Client: The target is the YjcQ protein from Erysipelothrix, possibly just one domain of it: MKLNIDCVRDILLHLEHTEPTITFEDLSLNDLQNTNDIKECMDHLHKMHQANIVTLSSTDSENPSIQLTQNGKNLIEAVKDTNLYNEFKNEINQKYPIYTVEIFAYGLFAYRSTRYGY

The starting binder is a nanobody, numbered sequentially rather than by an antibody scheme: QVQLVESGGALVQPGGSLRLSCAASGRTSNLGFYRWYRQAPGKEREWVAYIFTLIDFKLYEDSVKGRFTISRDDARNTVYLQMNSLKPEDTAVYYCAAESLNFFEPYDYWGQGTQVTVSS

In silico complex, binder last:
């Protein structure tokens, strides 16, 4: 499934306000504005796992437990700044529209550091 | 350890061109970002250009857009800044900086700088 970075952001912002570990069933699609269905949400969780943004563990492959990594916590702090997020997203999408979650995260941190010094 | 050495700074007339080099040595495989900064006398250091090497993504400060080009030669572990249409206000010490790929504690490495002077 094609990467929808807004879906990743929605999941991250939701996870910031939950208990440290939740199950996929606890993740409500009604709270995820940029996620169209259950399959998209699960696909993006796997993309985030591949980028070491979350850990997924399961005795049931349809209902994994979800936990933020330290990398995920650091990414939340950057994506919650809406202006910063949109500025970088617009820049990278115009020039390099195909990327992974990991590439986006590295780029966003460097963009913030370069333009704003933090 | 990583070391960065800038070179190519010179005295040049307005309208001229220079190419700066930033040669990286040591454990360079984990470097994902290179930046050029400059510091003019009496001013704070300012960002000029950067390159995200994994996807060849480049950004420029507004005052140098269209005049400066950042690039990289992977074989030589060297980043360049091609500076065209130079103006007296481009006079500064130019610094190369590199950042490791790390979400939590990226390491920043800095060169010692190279002087660029634009005057008649």

What does the site look like?

Consultant: It is almost all helical. The binder's CDR2 sets F52, I55 and F57 against a largely hydrophobic patch that includes target F88, I92, Y96, I103 and G107. Binder F33, R35, W47 and Y50 cover the target helix from Y106 to R115, while CDR3 reaches target Y106, F109 and the region around N71. Every structure here is a prediction, and every change in binding is computed from those structures rather than measured.

Client: What happens with the first step, F52L+N102F?

Consultant: The pair is predicted to bind more weakly than the start, which remains the current lead. Binder F52 lies against target I103, Y106 and G107, whereas N102 in CDR3 only grazes Y106. The variant has no reliable modelled position. Losing one aromatic ring or adding the other could be responsible.

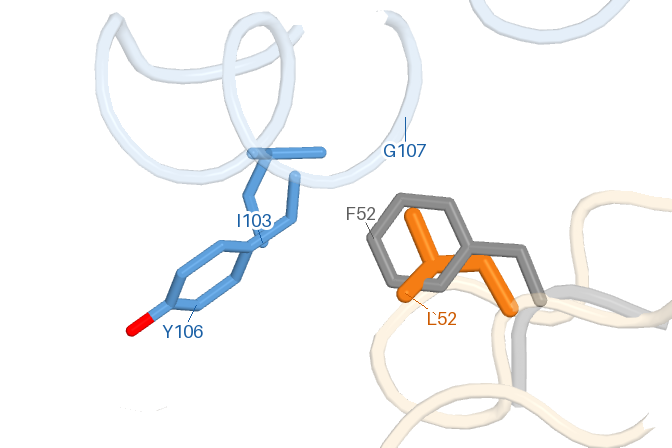
F52L is shown with the old side chain in gray, the new one in orange, and target I103, Y106 and G107 in blue. Throughout, dashed lines are the polar contacts of just the one model drawn; the description keeps to bonds found in a majority of the models.

Client: What about E99Q in CDR3?

Consultant: It is predicted to bind more tightly and becomes the current lead. The glutamate just brushes target S113, and the glutamine brushes both A110 and S113. A neutral amide may be easier to tuck against this helix than a charge. Elsewhere, binder F33 gains contact with target G107, and binder Y50 hydrogen-bonds to that glycine's backbone. Binder L54 loses target I103, while D56 and F57 lose target Y96.

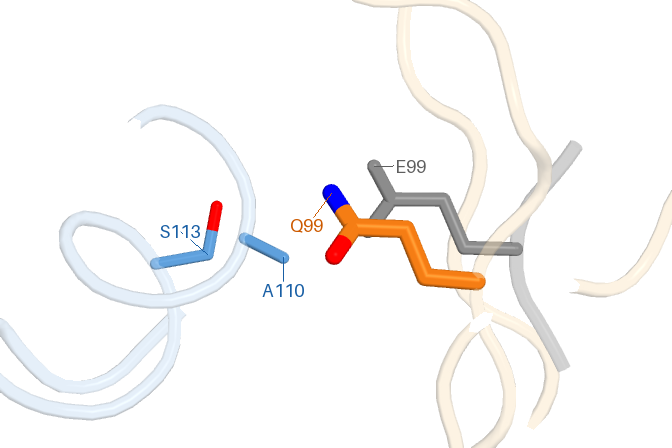
E99Q is shown beside target A110 and S113.

Client: How does R35S fare?

Consultant: This CDR1 swap is predicted to bind more weakly, so it is dropped. Arginine rests against target T114, which the short serine hardly reaches. Binder F104 gains contact with target N74, but that apparently does not make up for the lost reach.

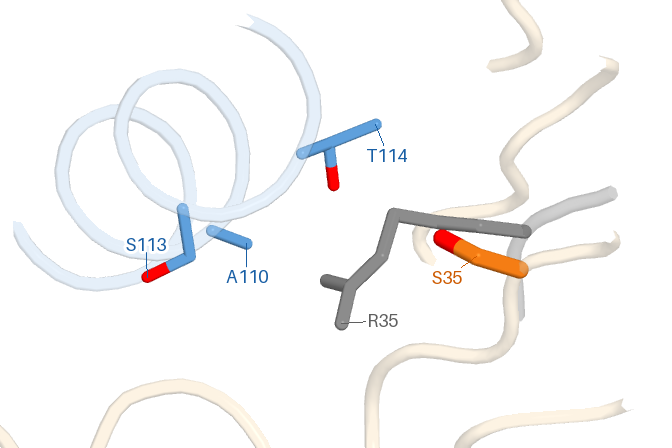
R35S is shown with target A110, S113 and T114.

Client: And I55F in CDR2?

Consultant: The prediction is that it binds far more weakly. Isoleucine fits against target Y96 and I103, and the variant cannot be placed with confidence. Both side chains are hydrophobic, so the ring's size or shape is the likelier problem.

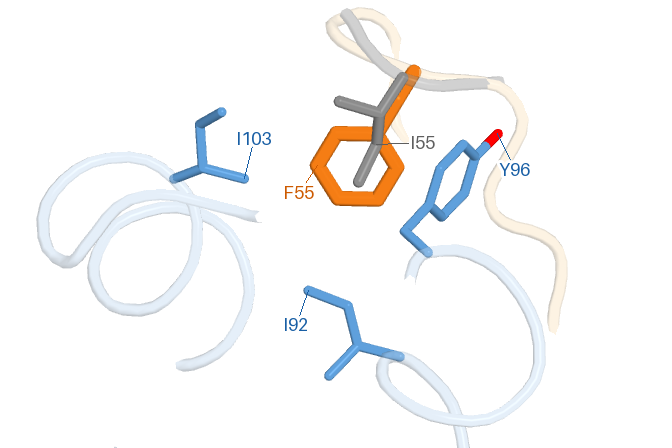
I55F is shown with target I92, Y96 and I103.

Client: What does I55L do at the same position?

Consultant: It is predicted to bind more weakly, and I55 stays. Leucine keeps target Y96 and I103, adds I92, and forms a backbone hydrogen bond to Y96. Binder L54, D56 and F57 regain their earlier contacts, while F33 loses target G107. These mostly added contacts do not explain the outcome, though the site may prefer isoleucine's branching.

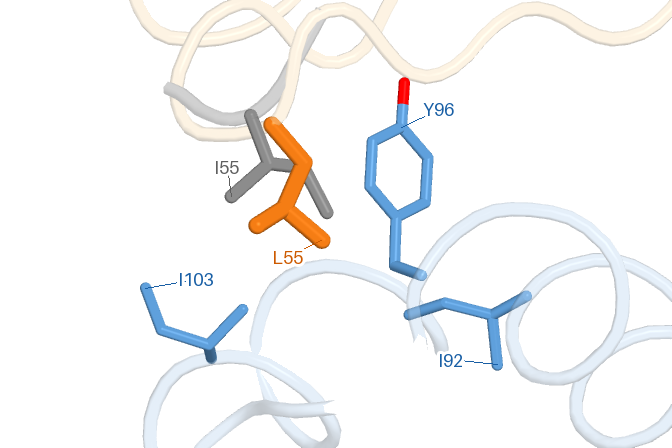
I55L is shown among target I92, Y96 and I103.

Client: What comes of Y50H?

Consultant: That variant is predicted to bind far more weakly. This CDR2 tyrosine lies across target A110, Y111 and T114 and hydrogen-bonds to the backbone of G107. No dependable pose emerges for histidine, but its shorter side chain plausibly cannot do both jobs.

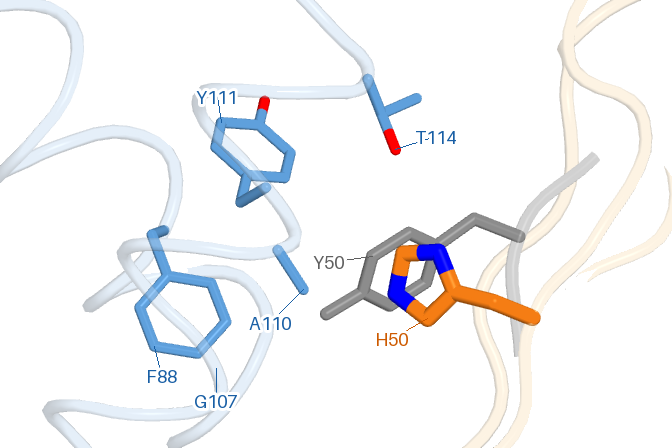
Y50H is shown with target F88, G107, A110, Y111 and T114.

Client: How about R35T+I55V?

Consultant: Together they give a design predicted to bind far more weakly, and neither is kept. Both swaps shorten a side chain, one facing target T114 and the other target Y96 and I103. They may leave gaps, but the modelled complex is too uncertain to show that, and neither swap is tried alone.

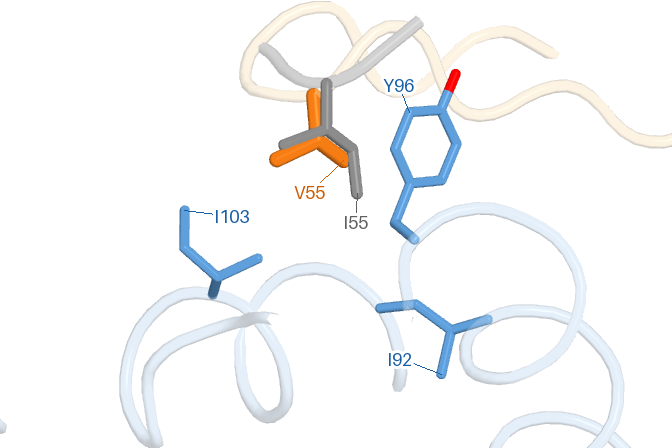
I55V is shown with target I92, Y96 and I103.

Client: What is the result of F57Y+F103P?

Consultant: This pair is predicted to bind far more weakly than the current lead. Binder F57 sits among target F88, E91, I92 and K95, while F103 in CDR3 contacts target I53, N71, A105, Y106 and F109. Tyrosine adds a hydroxyl to one patch, and proline removes a ring from the other while constraining the loop. Either could hurt, and there is no trustworthy pose to consult.

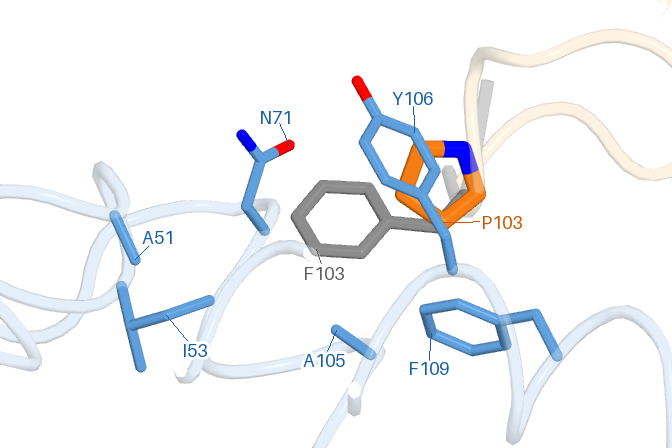
F103P is shown with target residues including I53, N71, A105, Y106 and F109.

Client: And the single swap F57R?

Consultant: It is predicted to bind far more weakly, with no convincing placement on the target. Arginine could in principle pair with target E91, but K95 is also close. The phenylalanine probably uses the hydrocarbon parts of those side chains, along with target F88 and I92, a surface poorly suited to a charged group.

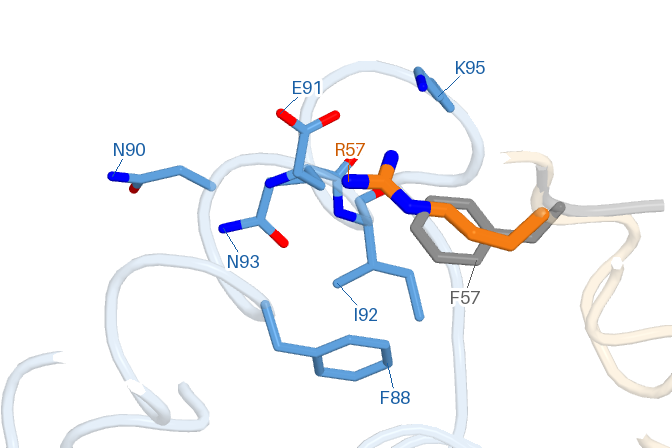
F57R is laid onto the earlier design's pose, near target F88, E91, I92 and K95.

Client: What does F57Q give?

Consultant: Glutamine also leaves the binder predicted to bind far more weakly, its position unresolved. Since glutamine is neutral, charge alone is unlikely to explain both results. What they share is the loss of a hydrophobic ring beside target F88 and I92.

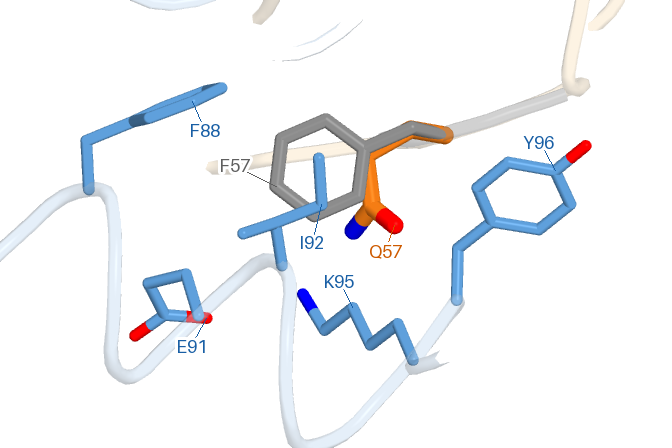
F57Q is laid onto the earlier design's pose, with target F88, E91, I92, K95 and Y96.

Client: How does Y50H+Q99L compare with the current lead?

Consultant: It is predicted to bind far more weakly, and its new contacts cannot be read reliably. It gives up the tyrosine bonded to target G107 and the glutamine near target A110 and S113. Y50H alone already carries a large predicted loss, so all we learn about Q99L is that it offers no rescue.

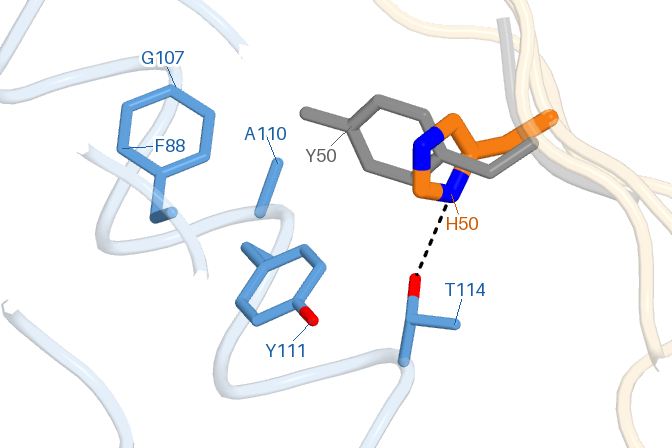
Y50H, from Y50H+Q99L, is shown with target F88, G107, A110, Y111 and T114.

Client: What about F57W?

Consultant: The design is predicted to bind more weakly, so F57 stays. Tryptophan keeps target F88, E91 and K95 but trades I92 for Y111. Binder R35 gains a hydrogen bond to target S113, while binder F33 and Y50 lose their links to target G107. The setback is smaller than with arginine or glutamine, suggesting that a ring suits this patch but a larger one disturbs the fit.

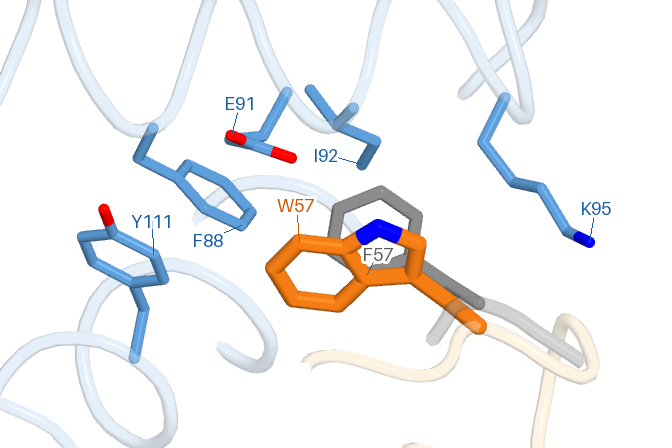
F57W is shown with target F88, E91, I92, K95 and Y111.

Client: And Y50S?

Consultant: It is predicted to bind more weakly and is set aside. Serine hydrogen-bonds to target T114, but the ring's packing and the bond to target G107 disappear. Binder F33, R35 and W47 also lose packing along that helix, despite new contacts from R35 to target Y118 and from D56 and F57 to target Y96. Serine costs less than histidine, perhaps thanks to its new bond, so size alone does not set the order.

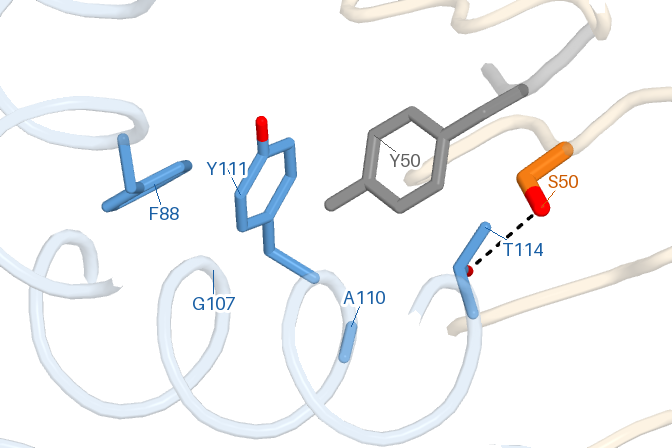
Y50S is shown beside target F88, G107, A110, Y111 and T114.

Client: What happens with F33W+F104L?

Consultant: This step gives a design predicted to bind more weakly, and the current lead stands. In CDR1, F33 contacts target Y106, G107 and A110, while tryptophan retains only A110. In CDR3, F104 skims target N71 and N74, while leucine settles against Q70. Binder W47 also loses target R115. The larger ring may fit the helix poorly, but the two swaps cannot be separated.

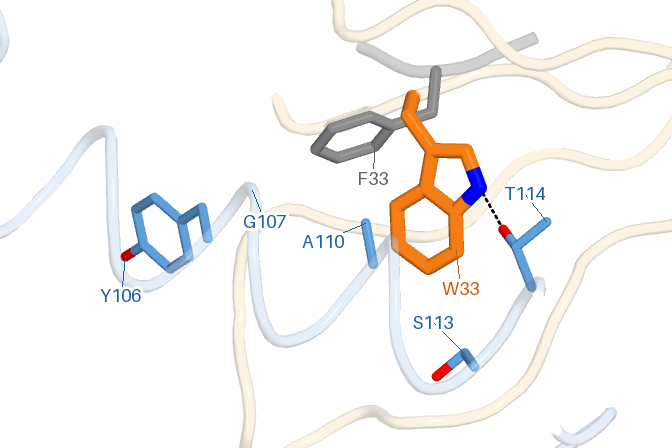
F33W is shown with target Y106, G107, A110, S113 and T114.

Client: What about L101I+E105T, both in CDR3?

Consultant: The pair is predicted to bind more tightly, and both swaps join E99Q in the current lead. Isoleucine rests on target Y106 just as leucine does, and binder position 105 has no consistent target contact before or after. The contacts leave the gain unexplained. Both new residues are beta-branched and a negative charge is gone, so loop shape or electrostatics might contribute, but neither swap can take the credit alone.

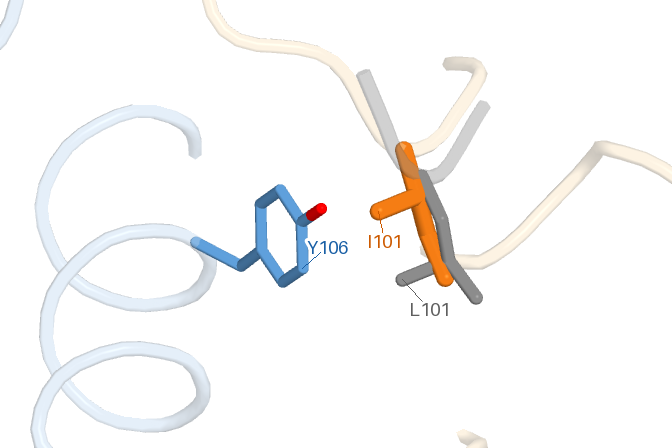
L101I is shown against target Y106.

Client: How does F52Y fare?

Consultant: It is predicted to bind far more tightly and becomes the current lead. Phenylalanine contacts target I103, Y106 and G107. Tyrosine gives up Y106, keeps the other two, and adds a hydrogen bond to the backbone of I103. The likely benefit is that its hydroxyl finds a polar partner while the ring stays packed against the helix.

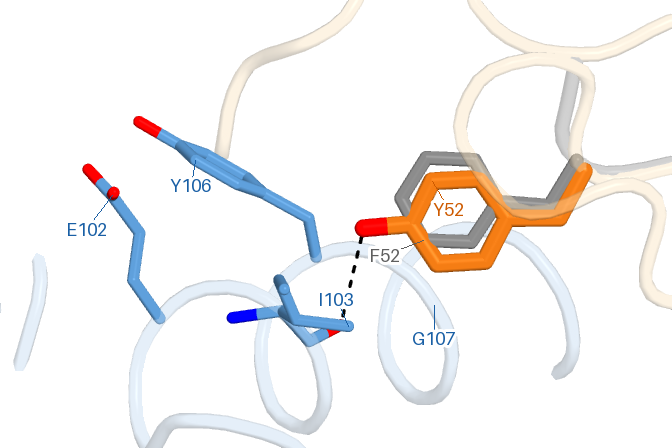
F52Y is shown with target E102, I103, Y106 and G107.

Client: Which design is best overall?

Consultant: The one carrying F52Y+E99Q+L101I+E105T, which is predicted to bind far more tightly than the start and has a confidently modelled interface. Its sequence is: QVQLVESGGALVQPGGSLRLSCAASGRTSNLGFYRWYRQAPGKEREWVAYIYTLIDFKLYEDSVKGRFTISRDDARNTVYLQMNSLKPEDTAVYYCAAQSINFFTPYDYWGQGTQVTVSS

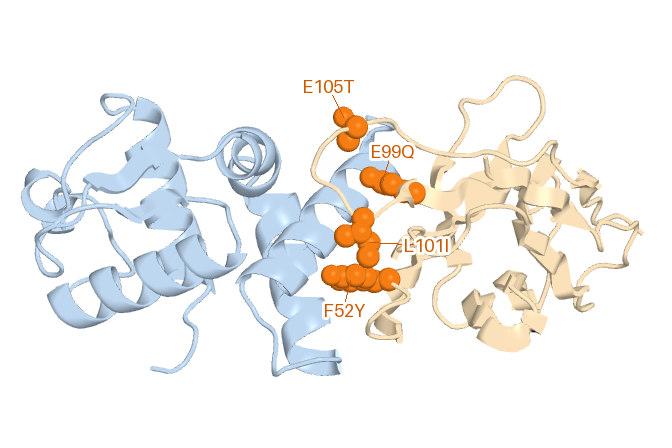
The whole final complex is shown with the target in pale blue, the binder in pale orange, and the side chains of F52Y+E99Q+L101I+E105T as orange spheres.

Client: So what does this target want from a binder?

Consultant: The predictions favor tyrosines at binder positions 50 and 52, each combining packing with a hydrogen bond to the target's backbone, at G107 and I103 respectively. Beside them, they favor closely fitted hydrophobic side chains: I55 against target Y96 and I103, and F57 against target F88 and I92. The long R35 is preferred at target T114, and neutral Q99 over glutamate near target A110.

Binder F33 and F103 supply rings around target Y106, and framework Y37 and W47 meet target T114, though no single swap tests any of these. Binder I101 and T105 are favored as a pair, with their separate effects unknown.

The predictions argue against shortening binder R35 or Y50, putting arginine, glutamine or tryptophan at 57, or replacing I55 with leucine or phenylalanine. On this surface, they reward matching shape and well-placed hydrogen bonds more than added bulk.